# Shaping an antibody against a DUF4258 protein

The surface this antibody covers is a stretch of β-strands and adjoining loops, with leucine and aromatic side chains among polar and charged neighbours. It belongs to a bacterial DUF4258 domain-containing protein. The binder is an Fv, a pair of heavy-chain and light-chain variable domains.

Target sequence: MSSQEIGSYKSIKLIKSKKVNELIEQRYLTDEDLQIVIHNAETTGYKLYQEGNNRFLTRSAKYLPVIYAEYTPTDDGYEVHSAYGHRSIII

Starting design: VH: QVQLQESGPGLVKPSETLSLTCTVSGYSISSLYTWGWIRQPPGKGLEWIGSIFLGELTNYNPSLKTRVTISVDTSKNQFSLKLSSVTAADTAVYYCARLGQLKVENEPKEKPKPPIWGQGTMVTVSS VL: QSALTQPPSASGSPGQSVTISCTGTSSDVGDFQYVSWYQQHPGKAPKLMIYEVSKRPSGVPDRFSGSKSGNTASLTVSGLQAEDEADYYCSSWEDFITMVFGGGTKLTVL

A model of the two together, with the target as the first chain:
Amino acid sequence: MSSQEIGSYKSIKLIKSKKVNELIEQRYLTDEDLQIVIHNAETTGYKLYQEGNNRFLTRSAKYLPVIYAEYTPTDDGYEVHSAYGHRSIII
Amino acid sequence: QVQLQESGPGLVKPSETLSLTCTVSGYSISSLYTWGWIRQPPGKGLEWIGSIFLGELTNYNPSLKTRVTISVDTSKNQFSLKLSSVTAADTAVYYCARLGQLKVENEPKEKPKPPIWGQGTMVTVSS
Amino acid sequence: QSALTQPPSASGSPGQSVTISCTGTSSDVGDFQYVSWYQQHPGKAPKLMIYEVSKRPSGVPDRFSGSKSGNTASLTVSGLQAEDEADYYCSSWEDFITMVFGGGTKLTVL
Repeated sequence: MSSQEIGSYKSIKLIKSKKVNELIEQRYLTDEDLQIVIHNAETTGYKLYQEGNNRFLTRSAKYLPVIYAEYTPTDDGYEVHSAYGHRSIII
Repeated sequence: QVQLQESGPGLVKPSETLSLTCTVSGYSISSLYTWGWIRQPPGKGLEWIGSIFLGELTNYNPSLKTRVTISVDTSKNQFSLKLSSVTAADTAVYYCARLGQLKVENEPKEKPKPPIWGQGTMVTVSS
Repeated sequence: QSALTQPPSASGSPGQSVTISCTGTSSDVGDFQYVSWYQQHPGKAPKLMIYEVSKRPSGVPDRFSGSKSGNTASLTVSGLQAEDEADYYCSSWEDFITMVFGGGTKLTVL
């Protein structure tokens, strides 16, 4: 199984710049949100890619709050470039 | 052959809502592309207004985001722009476009498909 | 103000080469794999000349070329012709759904 080495979503190591951290906070997203959605992408293959820039786009699984994450797998973890959530419109 | 065509009123009164529709032919609006609106005020540069992905996710230029809504009508293969509370500063040529492509992993490599723009439509805000 | 910086003008004589730069002003503009260049003549819609840094759409002559180094993309127009006199805009992406444009460069053919 392609997912054998990943473990639970809690093992997903996120790499984020200061700008991305601020963006995620402004959009009411948490590290746990990103870990869950990226873990699902990496264990199921439910992800799209942008040709030429080594970035993937994934969406949360059906029945979960809508979250999108744009990321790149690296040797040290998962570099997050951006993320969006629909639930941010409900406080 | 993919074509995009803007339509809507060419004249809008100040404080009202500018409303435009982009009709897409030859390709599905439900495809894995980001679809967007761009404008150009007379004598000025190009300005991205916003984009929509799969009729679900939107993002907007921060300078406009409080006044902008982009939406999709899949049954008509159209997407639209609404810009509220317009002023003379919103006078511009408005373009719709098919922009970025996302791909399913493991599909055969294809030649890249460039962005496609509509012809543009002039919208004047005047009392 | 643009996240992409272009010189406001550039010029060259017929037959020469001119290079127009486009520099990212954000530390997160690492997405220059999607840099595009548009040519715009007065009163006309922008025409795509280069996409994905260096790729030419069908019908664009090979005297138009694109490249990048670090956070700077470049459009080079060789063998300048009078018809190349136009405004040139670069564009890029901050993320998959967020587009940015440069401020534009007016190219004059002397």

Residues are numbered sequentially along each chain, with no antibody numbering scheme. Every structure and binding outcome here comes from a computational prediction, and none has been measured. Each design is built on and compared with the working design, meaning the best so far, which is initially the starting design.

## Heavy-chain loops against the target

What happens with heavy-chain E105R, given that this CDR-H3 glutamate lies against target Y49 and F56?

Prediction: The design is a poorer predicted binder and is set aside. Arginine only grazes target K47 and Y49, and the F56 contact goes. A positive charge near K47 may discourage the side chain from settling.

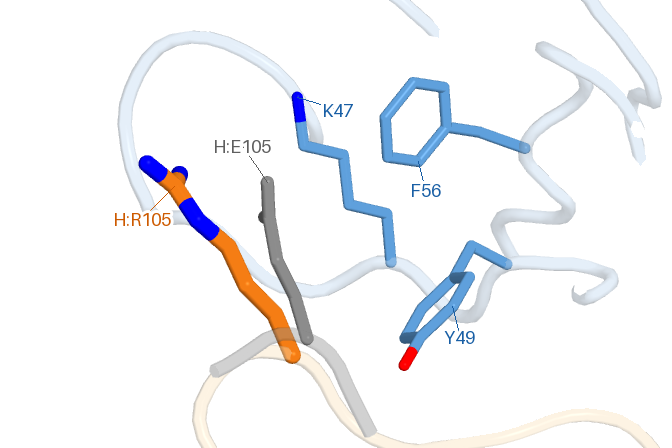
Heavy-chain E105R, with the old side chain in gray, the new one in orange, and target K47, Y49 and F56 in blue. Dashes in these pictures mark polar contacts in a single prediction; the description keeps to bonds found in a majority of the models.

Heavy-chain L54, in CDR-H2, has no consistent contact with the target. How does L54I fare?

Prediction: It is expected to reduce affinity, so leucine stays. Isoleucine brushes target Y68, which neighbouring heavy-chain F53 stops touching, although light-chain F96 gains contacts. Branching close to the backbone may disturb the loop's fit.

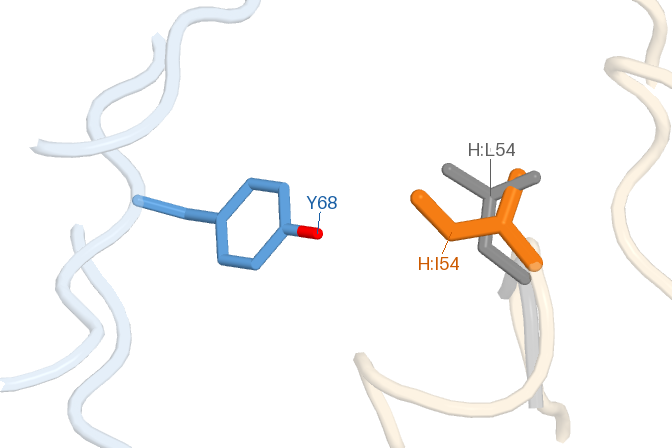
Heavy-chain L54I beside target Y68.

Heavy-chain F53 rests on target L48, L57 and Y68. What does enlarging its ring with F53W do?

Prediction: The result is a large predicted loss, and the replacement is dropped. The antibody cannot be placed reliably on the target. Tryptophan may be too bulky here, though there are no dependable contacts to confirm it.

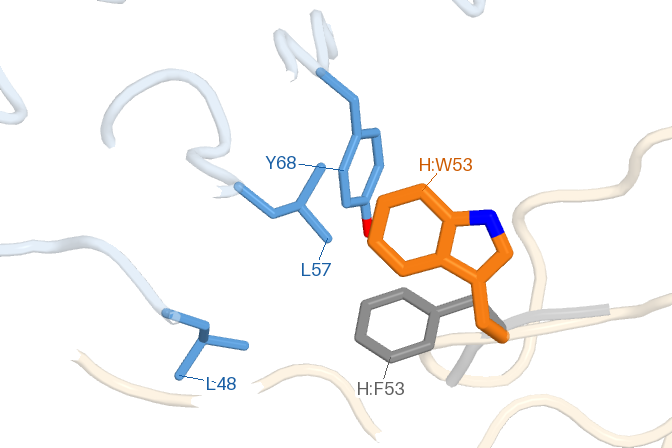
Heavy-chain F53W overlaid on the earlier pose, with target L48, L57 and Y68.

In CDR-H3, heavy-chain L102 touches target L48, Q50 and L57. What follows from L102V?

Prediction: This is a far poorer predicted binder and is not kept. Valine still meets target L48 and Q50 but falls short of L57, while heavy-chain E105 gains a backbone hydrogen bond to target K47. Reaching the hydrophobic L57 probably matters more than that bond.

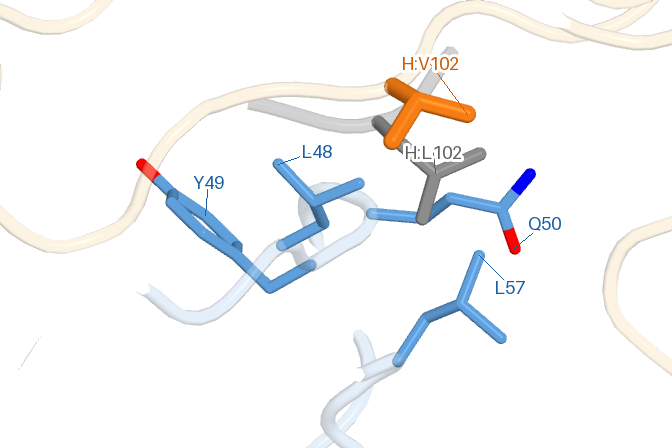
Heavy-chain L102V among target L48, Y49, Q50 and L57.

## The target's Q50 loop and Y84 strand

Light-chain Y34, in CDR-L1, sits against target Q50 and N53 and hydrogen-bonds to the E51 backbone. What if Y34F removes its hydroxyl?

Prediction: Predicted affinity is about the same, and the working design stands. Phenylalanine keeps the packing without the hydrogen bond, and some contacts with target Y68 and Y84 lapse elsewhere. The hydroxyl appears to contribute little.

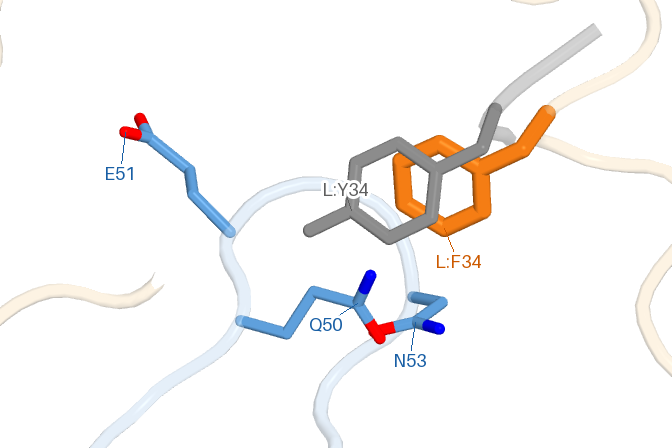
Light-chain Y34F next to target Q50, E51 and N53.

Light-chain D95, in CDR-L3, packs against and hydrogen-bonds to target S82 and Y84, close to the like charge of target E70. How does the neutral replacement D95N compare?

Prediction: It is expected to reduce affinity sharply and is discarded. The pose shifts, asparagine only skims target E70 and Y84, heavy-chain N59 leaves Y84, and light-chain F96 loses its backbone bond to E70. Aspartate's hydrogen bonds seem to position the antibody, outweighing any repulsion.

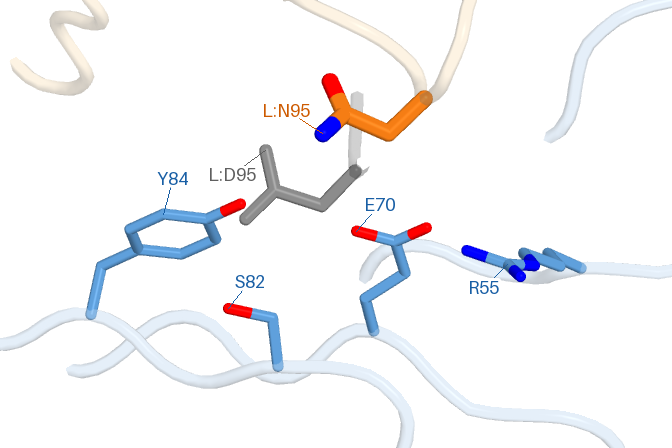
Light-chain D95N with target R55, E70, S82 and Y84.

What comes of pairing heavy-chain L102K with light-chain Y34H? The leucine contacts target L48, Q50 and L57, and the tyrosine target Q50, E51 and N53.

Prediction: The pair brings a large predicted loss and is abandoned. No trustworthy pose emerges. Burying a charged lysine among leucines is a plausible cause, but the two replacements cannot be judged separately.

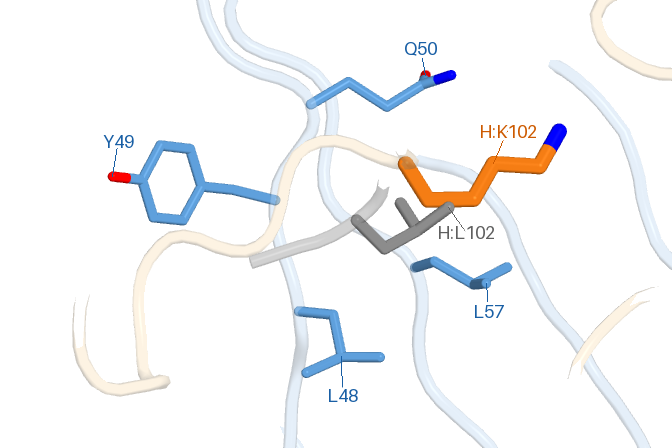
Heavy-chain L102K superimposed on the earlier pose, near target L48, Y49, Q50 and L57.

Heavy-chain E110, in CDR-H3, grazes target E51. Light-chain F96, in CDR-L3, lies on target L57, E70 and Y84, with a backbone hydrogen bond to E70. What do E110H and F96Y do together?

Prediction: They make a much poorer predicted binder, and neither is retained. The model finds no convincing placement, so contacts cannot show whether the lost charge, the added hydroxyl or both are responsible.

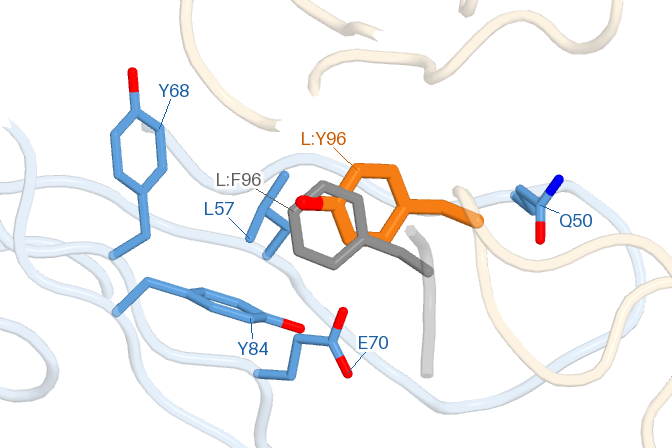
Light-chain F96Y with target Q50, L57, Y68, E70 and Y84.

Heavy-chain L57, in CDR-H2, leans on target Y68 and Y84, while light-chain S26, in CDR-L1, just reaches target K19. How does a design with L57R and S26T perform?

Prediction: Affinity is expected to fall steeply, so both are left behind. The pose is uncertain. Arginine may fit poorly where leucine covers the aromatic rings, although its effect is not isolated from threonine's.

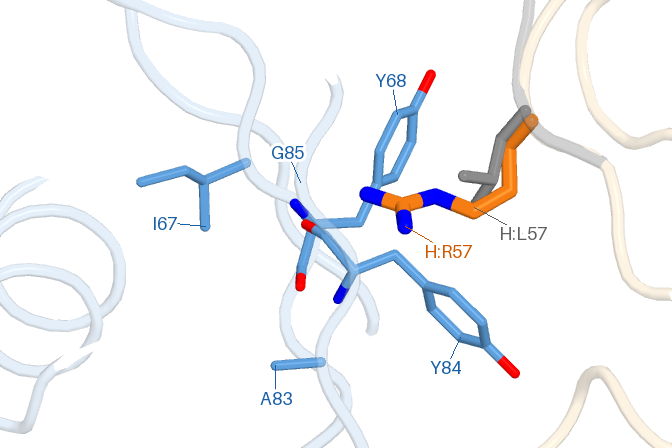
Heavy-chain L57R laid over the earlier pose, with target residues including Y68 and Y84.

## Light-chain loops around target N53 and R55

What if light-chain Y34P puts proline in place of the tyrosine that touches target Q50, N53 and the E51 backbone?

Prediction: This is a better predicted binder and becomes the working design. Proline itself only brushes target N53. Elsewhere, heavy-chain E105 gains packing and a backbone hydrogen bond with target K47, and the backbone of light-chain S27 bonds to target R55. A smaller, more rigid residue may let the surrounding loops seat more closely.

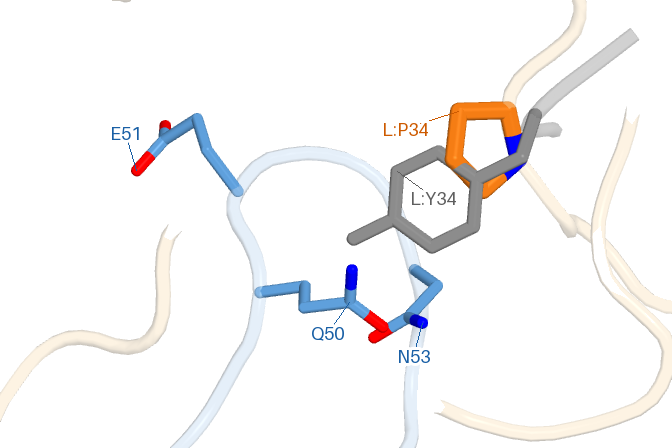
Light-chain Y34P beside target Q50, E51 and N53.

Light-chain F96 still contacts target L57, E70 and Y84. What does F96Y do alone, with the proline in place?

Prediction: It gives a predicted loss, and phenylalanine remains. Tyrosine keeps target L57 and E70, adds Y49, Q50 and R55, and hydrogen-bonds to the Q50 and R55 backbones. However, both it and heavy-chain N59 lose target Y84. The new bonds may draw the antibody away from a more valuable arrangement.

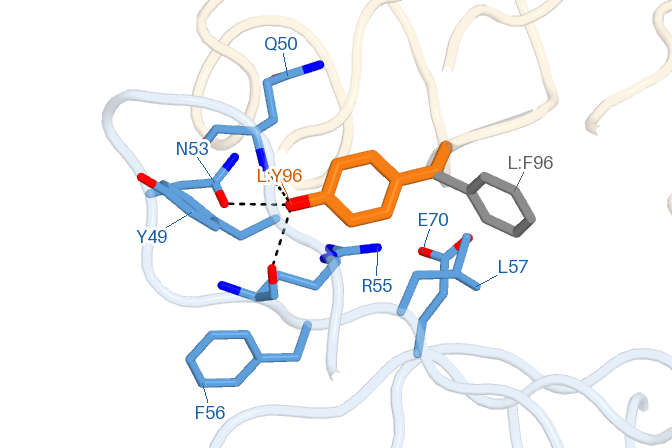
Light-chain F96Y amid target residues including Y49, Q50, R55, L57 and E70.

In the working design, light-chain D31 of CDR-L1 forms a salt bridge with target R55. What is the effect of D31F?

Prediction: The replacement is expected to reduce affinity greatly and is rejected. Phenylalanine finds no lasting contact, light-chain S27 and Q33 lose contacts with target R55, and heavy-chain F53 loses target L57. The salt bridge probably helps hold CDR-L1 in position.

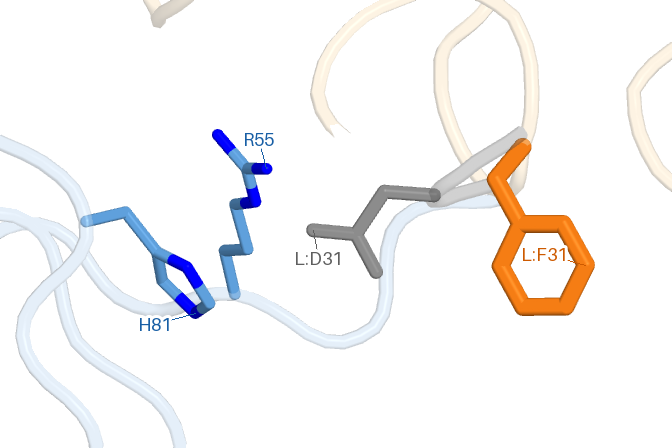
Light-chain D31F with target R55 and H81.

## The CDR-H3 patch and the surrounding loops

Heavy-chain L102 now touches target L48, Y49, Q50 and L57, and the backbone of light-chain S27, in CDR-L1, bonds to target R55. How does combining L102W and S27L turn out?

Prediction: The pair is expected to enhance affinity, and both join Y34P in the working design. Tryptophan keeps those contacts and adds target F56, while light-chain L27 gives up the R55 bond and skims target K19. The heavy-chain Q101 backbone gains a bond to target Q50, though some contacts with target K47 and L48 go. The broad ring plausibly covers the hydrophobic patch more fully, but neither replacement is tested alone.

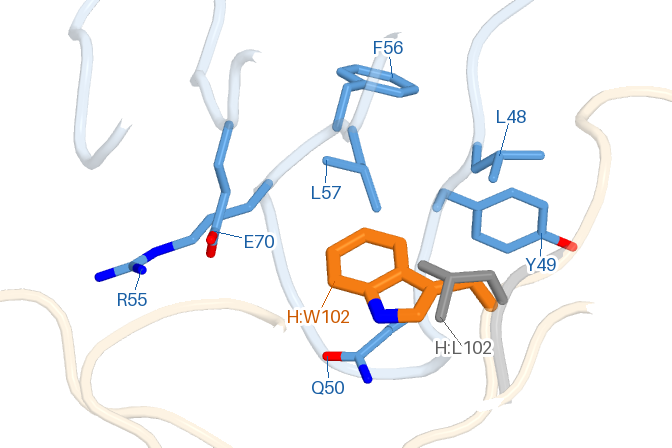
Heavy-chain L102W with target residues including L48, Y49, Q50, F56 and L57.

Light-chain D28, in CDR-L1, has no stable partner on the target in the working design. What does D28F bring?

Prediction: There is no clear predicted gain or loss, and it is not adopted. Phenylalanine lightly touches target K19 and R55, and light-chain F32 meets target N54. These contacts are probably too peripheral to matter.

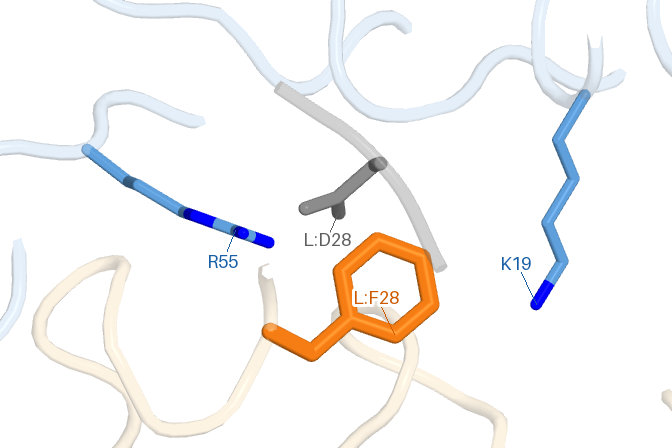
Light-chain D28F near target K19 and R55, with the old binder laid onto the new pose.

Heavy-chain L54 now makes glancing contact with target R59 and Y68. How does L54Y compare?

Prediction: It is an equivalent predicted binder, so leucine stays. Tyrosine lies against target R59, and backbone hydrogen bonds to target K47 and R55 return elsewhere. The contacts do not explain why these additions bring no advantage.

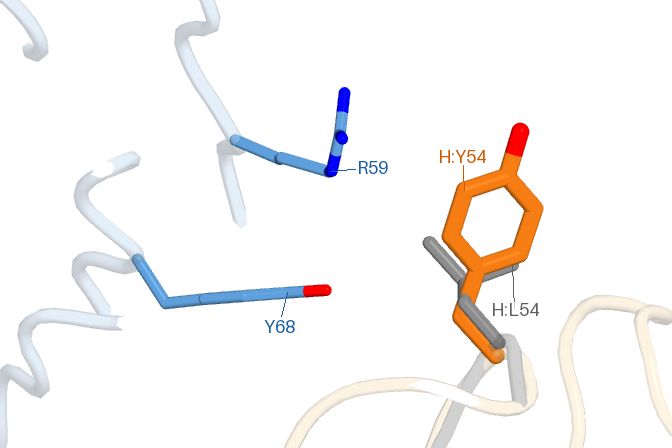
Heavy-chain L54Y alongside target R59 and Y68.

Light-chain L27 grazes target K19, and light-chain P34 grazes target Q50 and N53. What happens with L27I and P34V together?

Prediction: Expected affinity hardly changes, and the working design is retained. Isoleucine has no persistent contact, while valine rests on target Q50. This hints that small size at position 34 matters more than proline's rigidity, although the two replacements could offset each other.

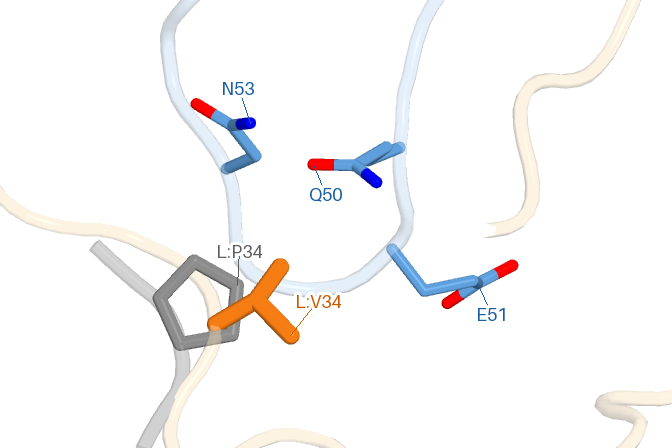
Light-chain P34V with target Q50, E51 and N53.

Heavy-chain N59, in CDR-H2, both touches and hydrogen-bonds to target Y84. What does the similarly sized, nonpolar replacement N59L do?

Prediction: A large predicted loss follows, and asparagine is kept. Leucine still touches target Y84 but cannot form the side-chain hydrogen bond, and light-chain T98 loses its own bond to Y84. That tyrosine appears to need polar partners as well as packing.

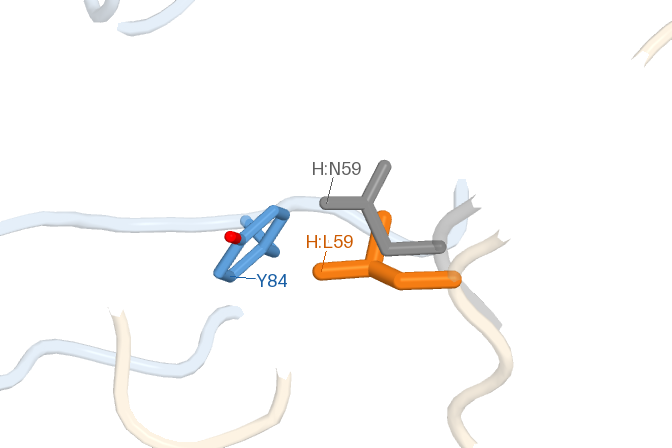
Heavy-chain N59L against target Y84.

## The whole interface

The best design overall carries heavy-chain L102W with light-chain S27L and Y34P. It is a far better predicted binder than the starting design, and its interface is modelled with confidence.

Final design: VH: QVQLQESGPGLVKPSETLSLTCTVSGYSISSLYTWGWIRQPPGKGLEWIGSIFLGELTNYNPSLKTRVTISVDTSKNQFSLKLSSVTAADTAVYYCARLGQWKVENEPKEKPKPPIWGQGTMVTVSS VL: QSALTQPPSASGSPGQSVTISCTGTSLDVGDFQPVSWYQQHPGKAPKLMIYEVSKRPSGVPDRFSGSKSGNTASLTVSGLQAEDEADYYCSSWEDFITMVFGGGTKLTVL

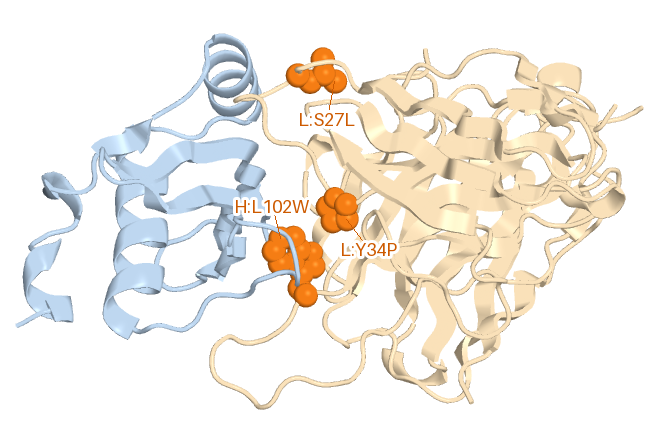
The final complex, with the target in pale blue, the binder in pale orange and the side chains that differ from the start as orange spheres.

The predictions favor hydrophobic cover over target L48, F56 and L57. Heavy-chain position 102 needs a side chain long enough to reach target L57, as leucine and the best design's tryptophan are. Phenylalanine is preferred at heavy-chain 53 and light-chain 96, and leucine at heavy-chain 57 appears to suit target Y68 and Y84.

They also favor specific polar partners: heavy-chain N59 and light-chain D95 hydrogen-bonding to target Y84, and light-chain D31 pairing with target R55. Glutamate is preferred to arginine at heavy-chain 105. Light-chain 34 does best with a compact residue, while light-chain 27 and 28 seem tolerant.

The changes to avoid, by these predictions, are shortening or probably charging heavy-chain 102, enlarging either phenylalanine, placing isoleucine at heavy-chain 54, and trading away the hydrogen bonds to target Y84 or the salt bridge to target R55.